# Fitting a minibinder to an oily patch on an acyltransferase

Let us begin with a tryptophan. It sat on a helix of our target, among phenylalanines, leucines and isoleucines, in an oily patch bordered by arginines and lysines. That target was a phospholipid/glycerol acyltransferase domain-containing protein from Actinomycetota, or possibly one domain of it.

Here was the target: MRQQYSKPIKEVRSFRRNGRLLSAFTRIFAKVDAPKHVVTPDGEPFVLAANHRSFFDFIIAWKVLTELGLTCHCLIRADLFEKPIIGGWLKRNGCIAASKSTREEAENRAVALLGDGYSVAVMPEGRLVPEADRPEGVGQGRPGISRIATSANVCVLPVGLTGTESVWPMGKPFPLFAIPRPTVKIRFGDPIKFNSDDHIANVGIVMDEIKSLL

And here was the starting minibinder, 93 residues long: LDDLSDDELFDIVKKLYLRIASNFYTTYSNYLDNGGDDPEELYEAAIKKFPDEFYGIKPPPSDDDDDDDDDDLEDLYDDLLNIFQFLFFFYFF

Backbone model:
């Protein structure tokens, strides 16, 4: 199924509007090295999988997806949804609250959205990964992405992000300004279709592909 | 929003960012200078201040109109407010 809808839902419209606003925001801080085209599953929804080094990853992925004409419902840690202003914004943009105690509910919601033709996004590492924990470029992935993708019978679209940590280092309250602006890079791999329910092995395949894109 | 060019949108977002960033740095610096060490207290103090700084671009008052075909000034204001609050406060959580 194409990522085109006859009448987009409110969350998709908000995602596209905010993606354009975030594109304007990133011009303050970074040069973005991104592809103009991406290979997606033909007419079908997918699970986008990205590494996670910086909060800037979320911003770059969102703006670039919008520029490519794609939308995703992102899994976001649940504690952010409890913030009175941030939580409303995340809900308006179709984000899915996820925590260890609500993992099954979040995964079921993601599978339901995929069944309705909407793509979802996951960062399989499940946290921001400090440099010490990613000596080969990525940290350890968690199996939830494989449970979602196999349950919904959809491909995973791997994404590699680099340079975002130089713009927004872990532990800083906001992005750093520098002259000249640093370059951040985003790359998309080919869609991965799993052929088994071995979730540990499947996550390993995804993480290896993300590593190759860095 | 749809009738703004990318460059026009950038100019608006940049101007607003610079104003908000200056006020956040002042609030954060004052909090630290007064011996503050509680991230949640800082967050609450800063968020109260941010709505005041956004009133300069306040949209006209409107009834609860849910017209999905329009790019309302209220929606633009809310999105800008939320984006900047998200970006400036994510560090504390």
């Amino acid at each position: 199924m194409r990522q085109q809808y006859s009448k987009p839902i409110k969350e998709v419209r908000s995602f596209r509007r905010n993606g354009r606003l975030l594109s304007a925001f990133t011009r303050i801080f970074a040069k973005v090295d991104a592809p103009k085209h991406v290979v997606t599953p033909d007419g079908e929804p997918f699970v986008l999988a990205a590494n996670h080094r910086s909060f800037f990853d979320f911003i770059i992925a969102w703006k670039v997806l919008t520029e490519l004409g794609l939308t995703c419902h992102c899994l976001i840690r649940a504690d952010l949804f409890e913030k009175p202003i941030i939580g409303g914004w995340l809900k308006r943009n179709g984000c899915i609250a996820a925590s260890k105690s609500t993992r099954e509910e979040a995964e079921n919601r993601a599978v339901a959205l995929l069944g309705d033709g909407y793509s979802v996004a996951v960062m399989p590492e499940g946290r921001l990964v400090p440099e010490a924990d990613r000596p080969e470029g990525v940290g350890q992935g968690r199996p939830g992405i494989s449970r979602i993708a196999t349950s919904a019978n959809v491909c995973v679209l791997p994404v590699g992000l680099t340079g975002t940590e130089s713009v927004w280092p872990m532990g800083k309250p906001f992005p750093l300004f520098a002259i000249p602006r640093p370059t951040v890079k985003i790359r998309f791999g080919d869609p991965i279709k799993f052929n088994s329910d071995d979730h540990i092995a499947n996550v390993g395949i995804v993480m290896d592909e993300i590593k190759s894109l860095l | 929003l749809d009738d703004l060019s990318d460059d026009e949108l950038f100019d608006i977002v940049k101007k607003l960012y610079l104003r908000i960033a200056s006020n956040f740095y002042t609030t954060y610096s004052n909090y630290l200078d007064n011996g503050g060490d509680d991230p949640e207290e800082l967050y609450e103090a800063a968020i109260k201040k941010f709505p005041d700084e956004f009133y300069g671009i306040k949209p006209p008052p409107s009834d609860d109109d849910d017209d999905d075909d329009d790019d309302d000034l209220e929606d633009l204001y809310d999105d800008l407010l939320n984006i900047f609050q998200f970006l400036f406060f994510f560090y504390f959580f």

Every structure and every effect on binding was computed by a predictive model, and none was measured.

The tryptophan was the target's W89. The binder laid helix 3 against it, while helix 1 ran along the target from R20 to F29 and reached F174. Each mutant was made from the running best and compared with it, so try guessing as we go.

## 1. D75L

The binder's D75, on helix 3, grazed the target's R17. What happened to predicted binding with D75L was that it stayed put. The leucine rested against R17, but the closer contact apparently bought nothing, and the aspartate was kept.

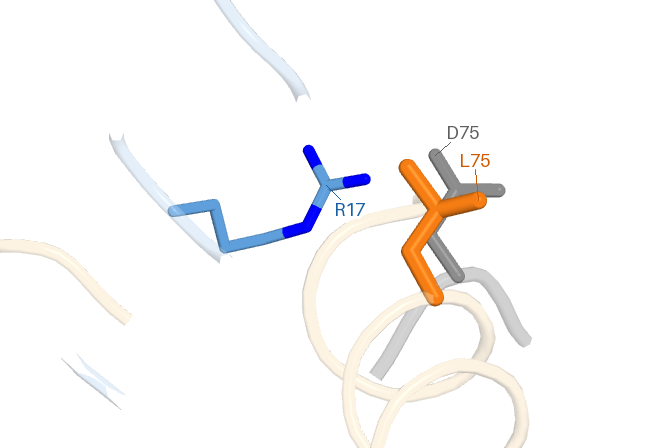
D75L beside the target's R17, with the old side chain gray, the new one orange and target residues blue. Each close-up shows one of several predicted models, with close polar atoms joined by dashes; the text follows the consensus of the predictions, so the two can differ.

## 2. L9Q

On helix 1, the binder's L9 nestled among the target's R20, L21 and A24. The computed verdict on L9Q: binding worsened greatly. The model could no longer place the binder with confidence, so there were no new contacts to read. A polar amide probably suited this largely greasy spot poorly. Leucine stayed.

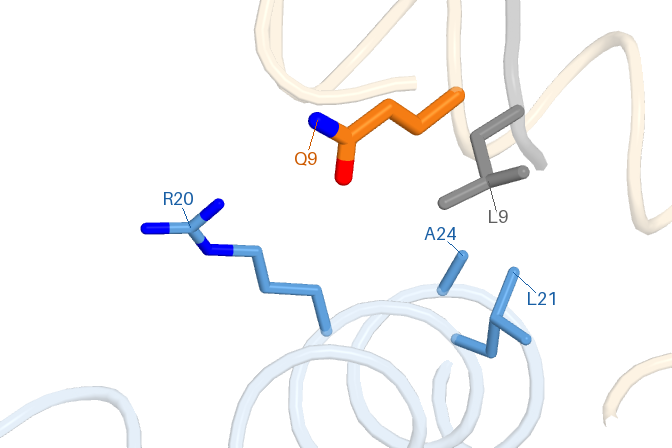
L9Q with the target's R20, L21 and A24.

## 3. Y17F and F93M

The binder's Y17, on helix 1, lay against the target's F25, I28 and F29. Its terminal F93 touched the target's L80 and K83 and made a backbone hydrogen bond to R77. Together, Y17F and F93M appeared inconsequential for predicted binding, and neither was kept.

F17 still met the target's I28 and F29, while M93 found K83 and I86. The tyrosine's hydroxyl and the terminal ring both seemed dispensable.

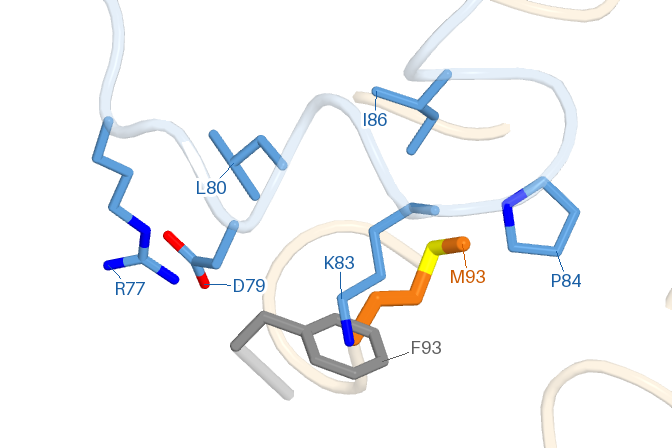
F93M with target residues including R77, L80, K83 and I86.

## 4. N82A and F86L

On helix 3, the binder's N82 leaned on the target's W89, and its F86 on F58, I86 and W89. Bearing the N82A and F86L substitutions, the binder was predicted to bind more strongly, and this became the running best.

A82 retained the tryptophan contact, L86 exchanged the target's F58 for F55, and the binder's L81 and Q85 gained contacts with the target's I85 and I86. Smaller, nonpolar side chains may have let the helix settle better, though neither substitution could claim the credit alone.

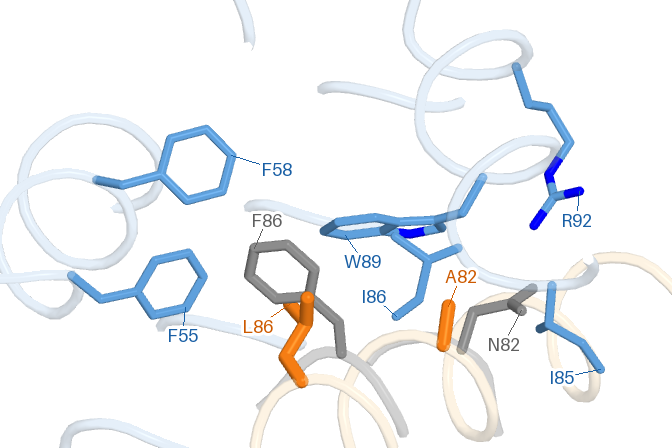
N82A and F86L with target residues including F55, F58, I86 and W89.

## 5. F24I and F84K

The binder's F24, on helix 1, touched the target's F174, and its F84, on helix 3, touched F25. What the F24I and F84K mutant did to modelled binding, relative to the running best, was reduce it.

I24 still reached F174, but K84 held no lasting contact. Putting a charge where aromatic rings had met was the likelier culprit, although the substitutions were not separated. Both were dropped.

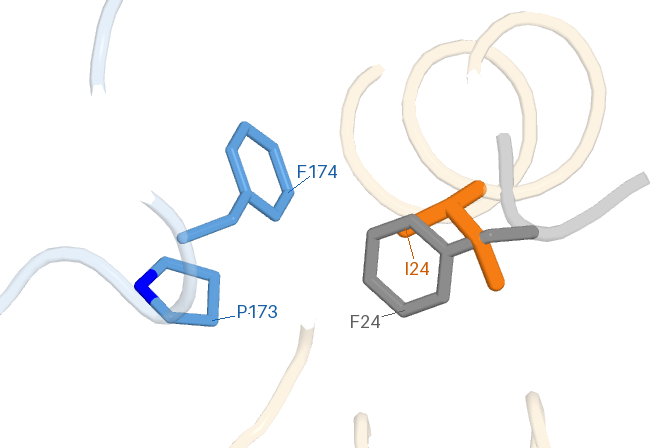
F24I with the target's P173 and F174.

## 6. L9V

In the running best, the binder's L9 rested on the target's R20 and L21. With L9V, what happened to computed binding was that it held level. Valine only brushed R20, L21 and A24, yet avoided glutamine's penalty, suggesting that nonpolar character mattered more here than a snug fit. The running best stood.

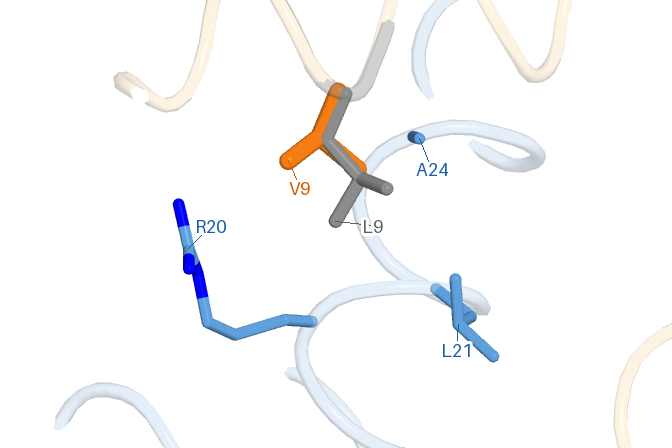
L9V with the target's R20, L21 and A24.

## 7. A21K and F90Q

The binder's A21, on helix 1, had no consistent partner, while its F90, on helix 3, met the target's F55 and L80. The predicted verdict on A21K with F90Q: binding improved. Both were carried forward.

K21 now lay against the target's F174. Q90 touched the target's F55 and W168 and hydrogen-bonded to the backbone of K172. Lysine's long hydrocarbon stem can cover a ring, and glutamine can satisfy an exposed backbone group, so either or both may have helped.

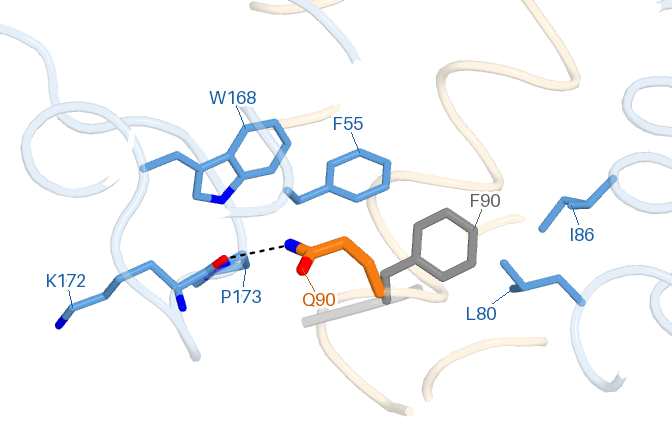
F90Q with target residues including F55, W168 and K172.

## 8. L9D and F93Q

The binder's L9 now contacted the target's R20, and its F93 made a backbone hydrogen bond to R77. In the prediction, L9D with F93Q appeared severely detrimental to binding, and the pair was discarded.

No reliable arrangement of the complex emerged. You might have expected aspartate to pair with R20, but the result echoed L9Q, suggesting again that this position resisted polarity. F93Q may also have contributed.

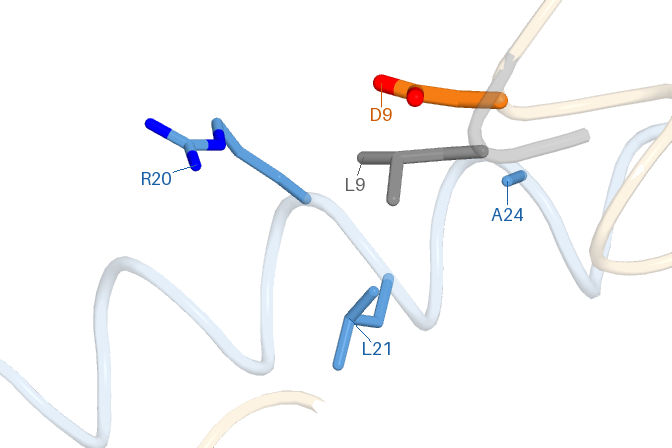
L9D with the target's R20, L21 and A24.

## 9. L87I

The binder's L87, on helix 3, sat against the target's F25 and W168. Bearing the L87I substitution, the binder was expected to hold the target more strongly, and it became the running best.

Isoleucine kept both partners and added F174. On helix 2, the binder's Y43 gained contact with the target's K83, and E44 formed a salt bridge to it. Moving the side chain's branch nearer the backbone plausibly fitted this aromatic cluster better.

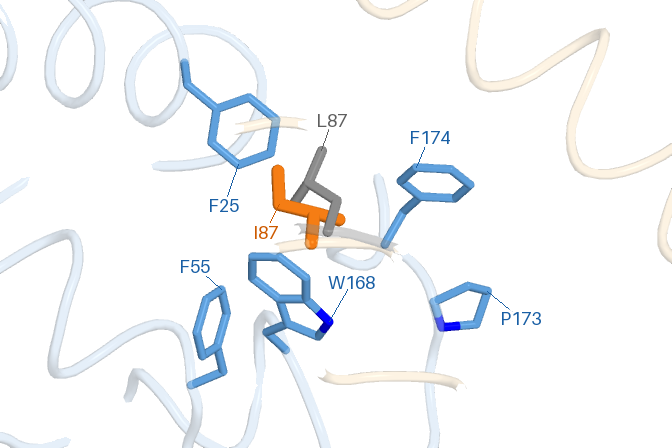
L87I with target residues including F25, W168 and F174.

## 10. D65P and L76I

The binder's D65 lay in a loop without a stable target contact, and its L76, on helix 3, touched the target's L21. What D65P with L76I did to predicted binding was essentially nothing. Proline stayed unengaged, and isoleucine just skimmed the target's R17 and L21, hinting that both positions were forgiving. Neither substitution was retained.

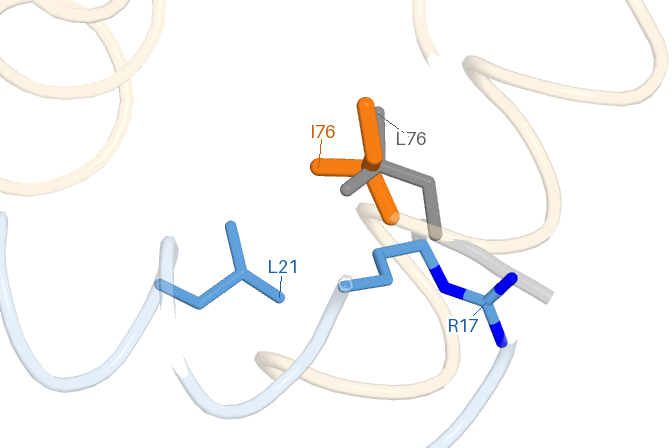
L76I with the target's R17 and L21.

## 11. I83A

On helix 3, the binder's I83 met the target's L21, L22 and W89. What happened to modelled binding with I83A was that it fell sharply.

Alanine scarcely reached W89 and lost both leucines, and the binder's I87 let go of the target's F174. The short side chain probably left a hollow where isoleucine had bridged the target's helices. Isoleucine stayed.

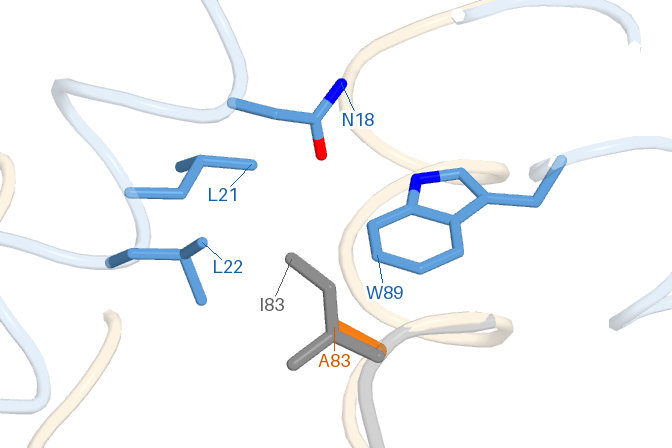
I83A with the target's N18, L21, L22 and W89.

## 12. L76V

The binder's L76, you will recall, rested on the target's L21. The computed verdict on L76V: binding was steady. Valine kept that contact, so a smaller hydrophobic residue apparently sufficed. The running best was unchanged.

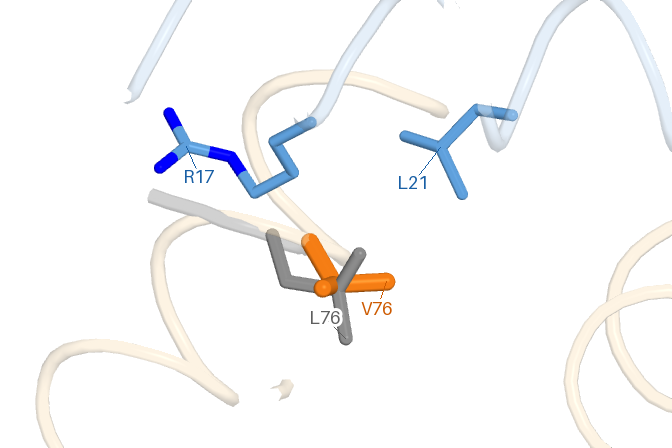
L76V with the target's R17 and L21.

## 13. L9A and Y17Q

Along helix 1, the binder's L9 touched the target's R20, and its Y17 touched I28, F29 and F174. L9A with Y17Q appeared highly detrimental to predicted binding and was set aside.

The model found no trustworthy placement for the binder. Stripping hydrophobic surface from both positions may have unseated the helix, but the blame could not be divided.

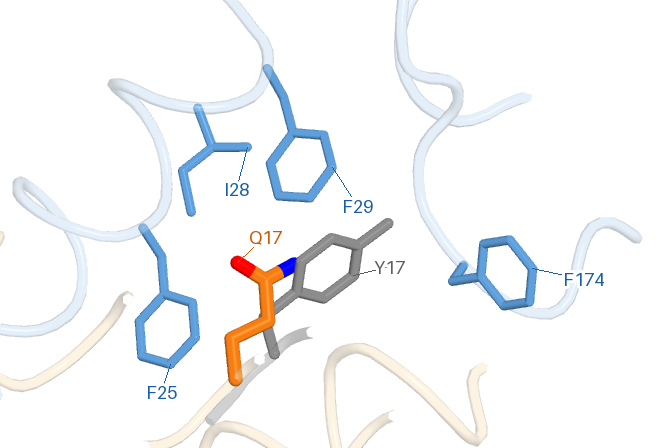
Y17Q with the target's F25, I28, F29 and F174.

## 14. F93Y

At the binder's tail, F93 held the target's R77 through a backbone hydrogen bond. Bearing the F93Y substitution, the binder bound with about the same predicted strength. Tyrosine made only glancing contact with the target's R77 and K83, so its hydroxyl seemed to add little. Phenylalanine remained.

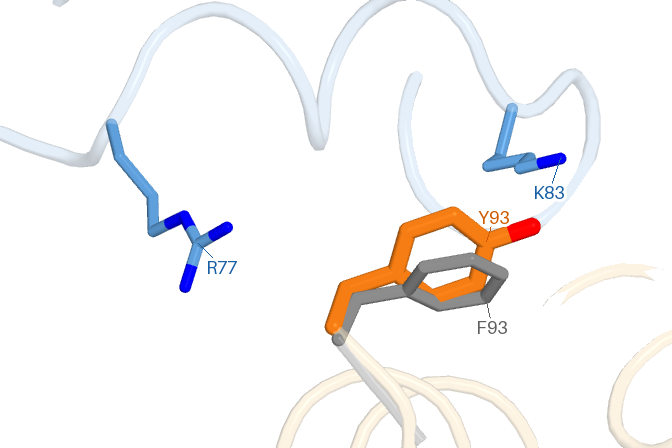
F93Y with the target's R77 and K83.

## 15. A82V and F93A

The binder's A82 sat against the target's I85 and W89, while its F93 had that backbone bond to R77. What A82V with F93A did to computed binding, relative to the running best, was reduce it greatly.

V82 added the target's I86, but the binder's I83 lost W89, and A93 hardly reached R77. Valine may have wedged the helix away, or the tail may have needed a larger side chain, since methionine and tyrosine had been tolerated there. Neither substitution was kept.

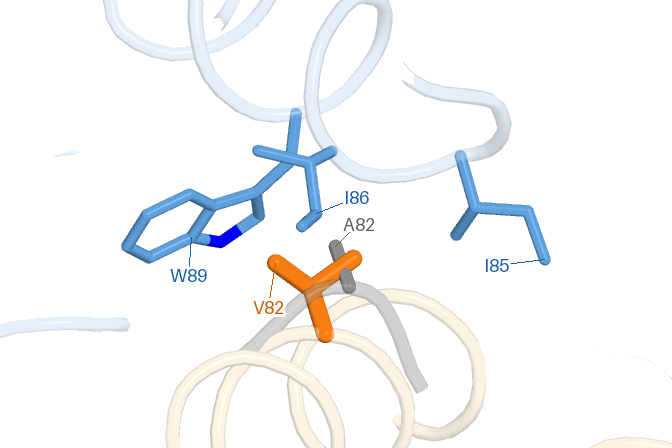
A82V with the target's I85, I86 and W89.

## 16. Y17V

The binder's Y17 spanned the target's I28, F29 and F174. With Y17V, what happened to predicted binding was that it went down.

Valine touched the target's F25 and I28 but missed F29 and F174, and the binder's Y25 and I87 also lost F174. Given that phenylalanine had been tolerated, the position seemed to need a ring's reach. Tyrosine was retained.

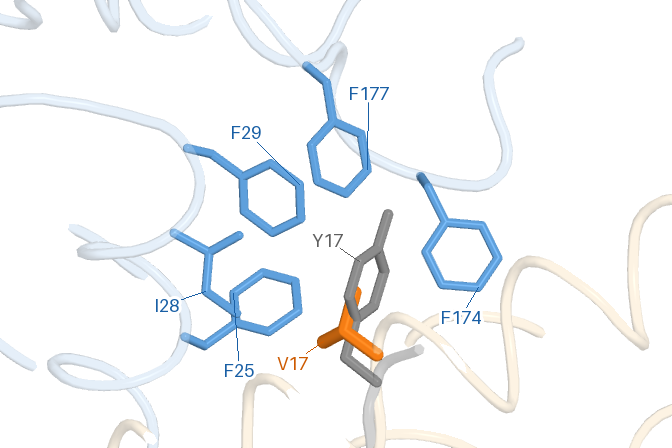
Y17V with target residues including F25, I28, F29 and F174.

## 17. D7H and D75Q

The binder's D7, on helix 1, and D75, on helix 3, formed salt bridges with the target's R27 and R17, respectively. The modelled verdict on D7H with D75Q: binding was steady, and the running best stood.

H7 only grazed R27, and Q75 rested against the target's R92. These bridges probably contributed little, as is common where water competes for charges.

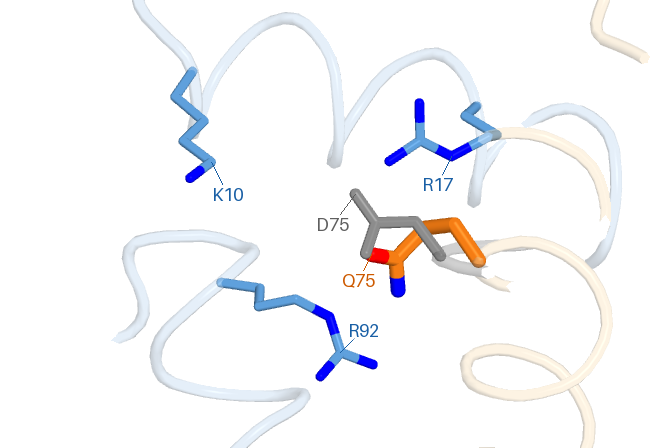
D75Q with the target's K10, R17 and R92.

## What this target wanted

The best design overall was mutant 9, carrying A21K, N82A, F86L, L87I and F90Q. It was predicted to bind far better than the start, with a confidently modelled interface.

Its sequence was: LDDLSDDELFDIVKKLYLRIKSNFYTTYSNYLDNGGDDPEELYEAAIKKFPDEFYGIKPPPSDDDDDDDDDDLEDLYDDLLAIFQLIFFQYFF

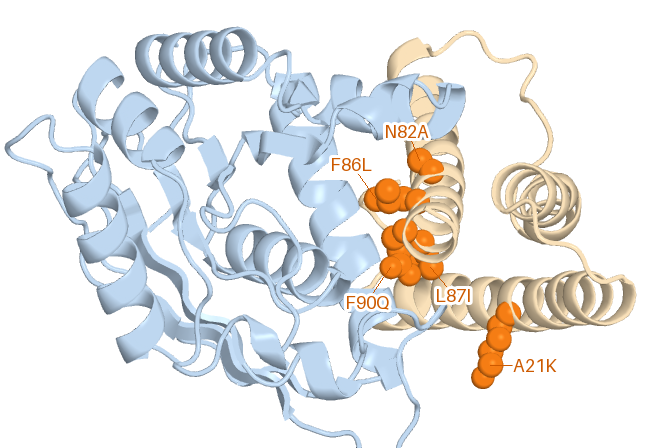
The final complex, with the target pale blue, the binder pale orange and side chains that differ from the start as orange spheres.

So what should you take home? The predictions favored a closely fitted, hydrophobic face on the binder's helix 3: a bulky isoleucine at 83 against the target's L21, L22 and W89, and isoleucine over leucine at 87 among F25, W168 and F174. They favored the binder's A82 with L86, and its K21 with Q90, each as a pair. On helix 1, they favored leucine or valine at 9 and an aromatic ring at 17. Binder positions 7, 65, 75 and 76 tolerated the substitutions tried.

The predictions argued against a polar residue at binder position 9, and against shrinking 83 to alanine or 17 to valine. Less certainly, because these came paired with other substitutions, they also argued against a charge at 84, extra bulk at 82 and a very small residue at 93.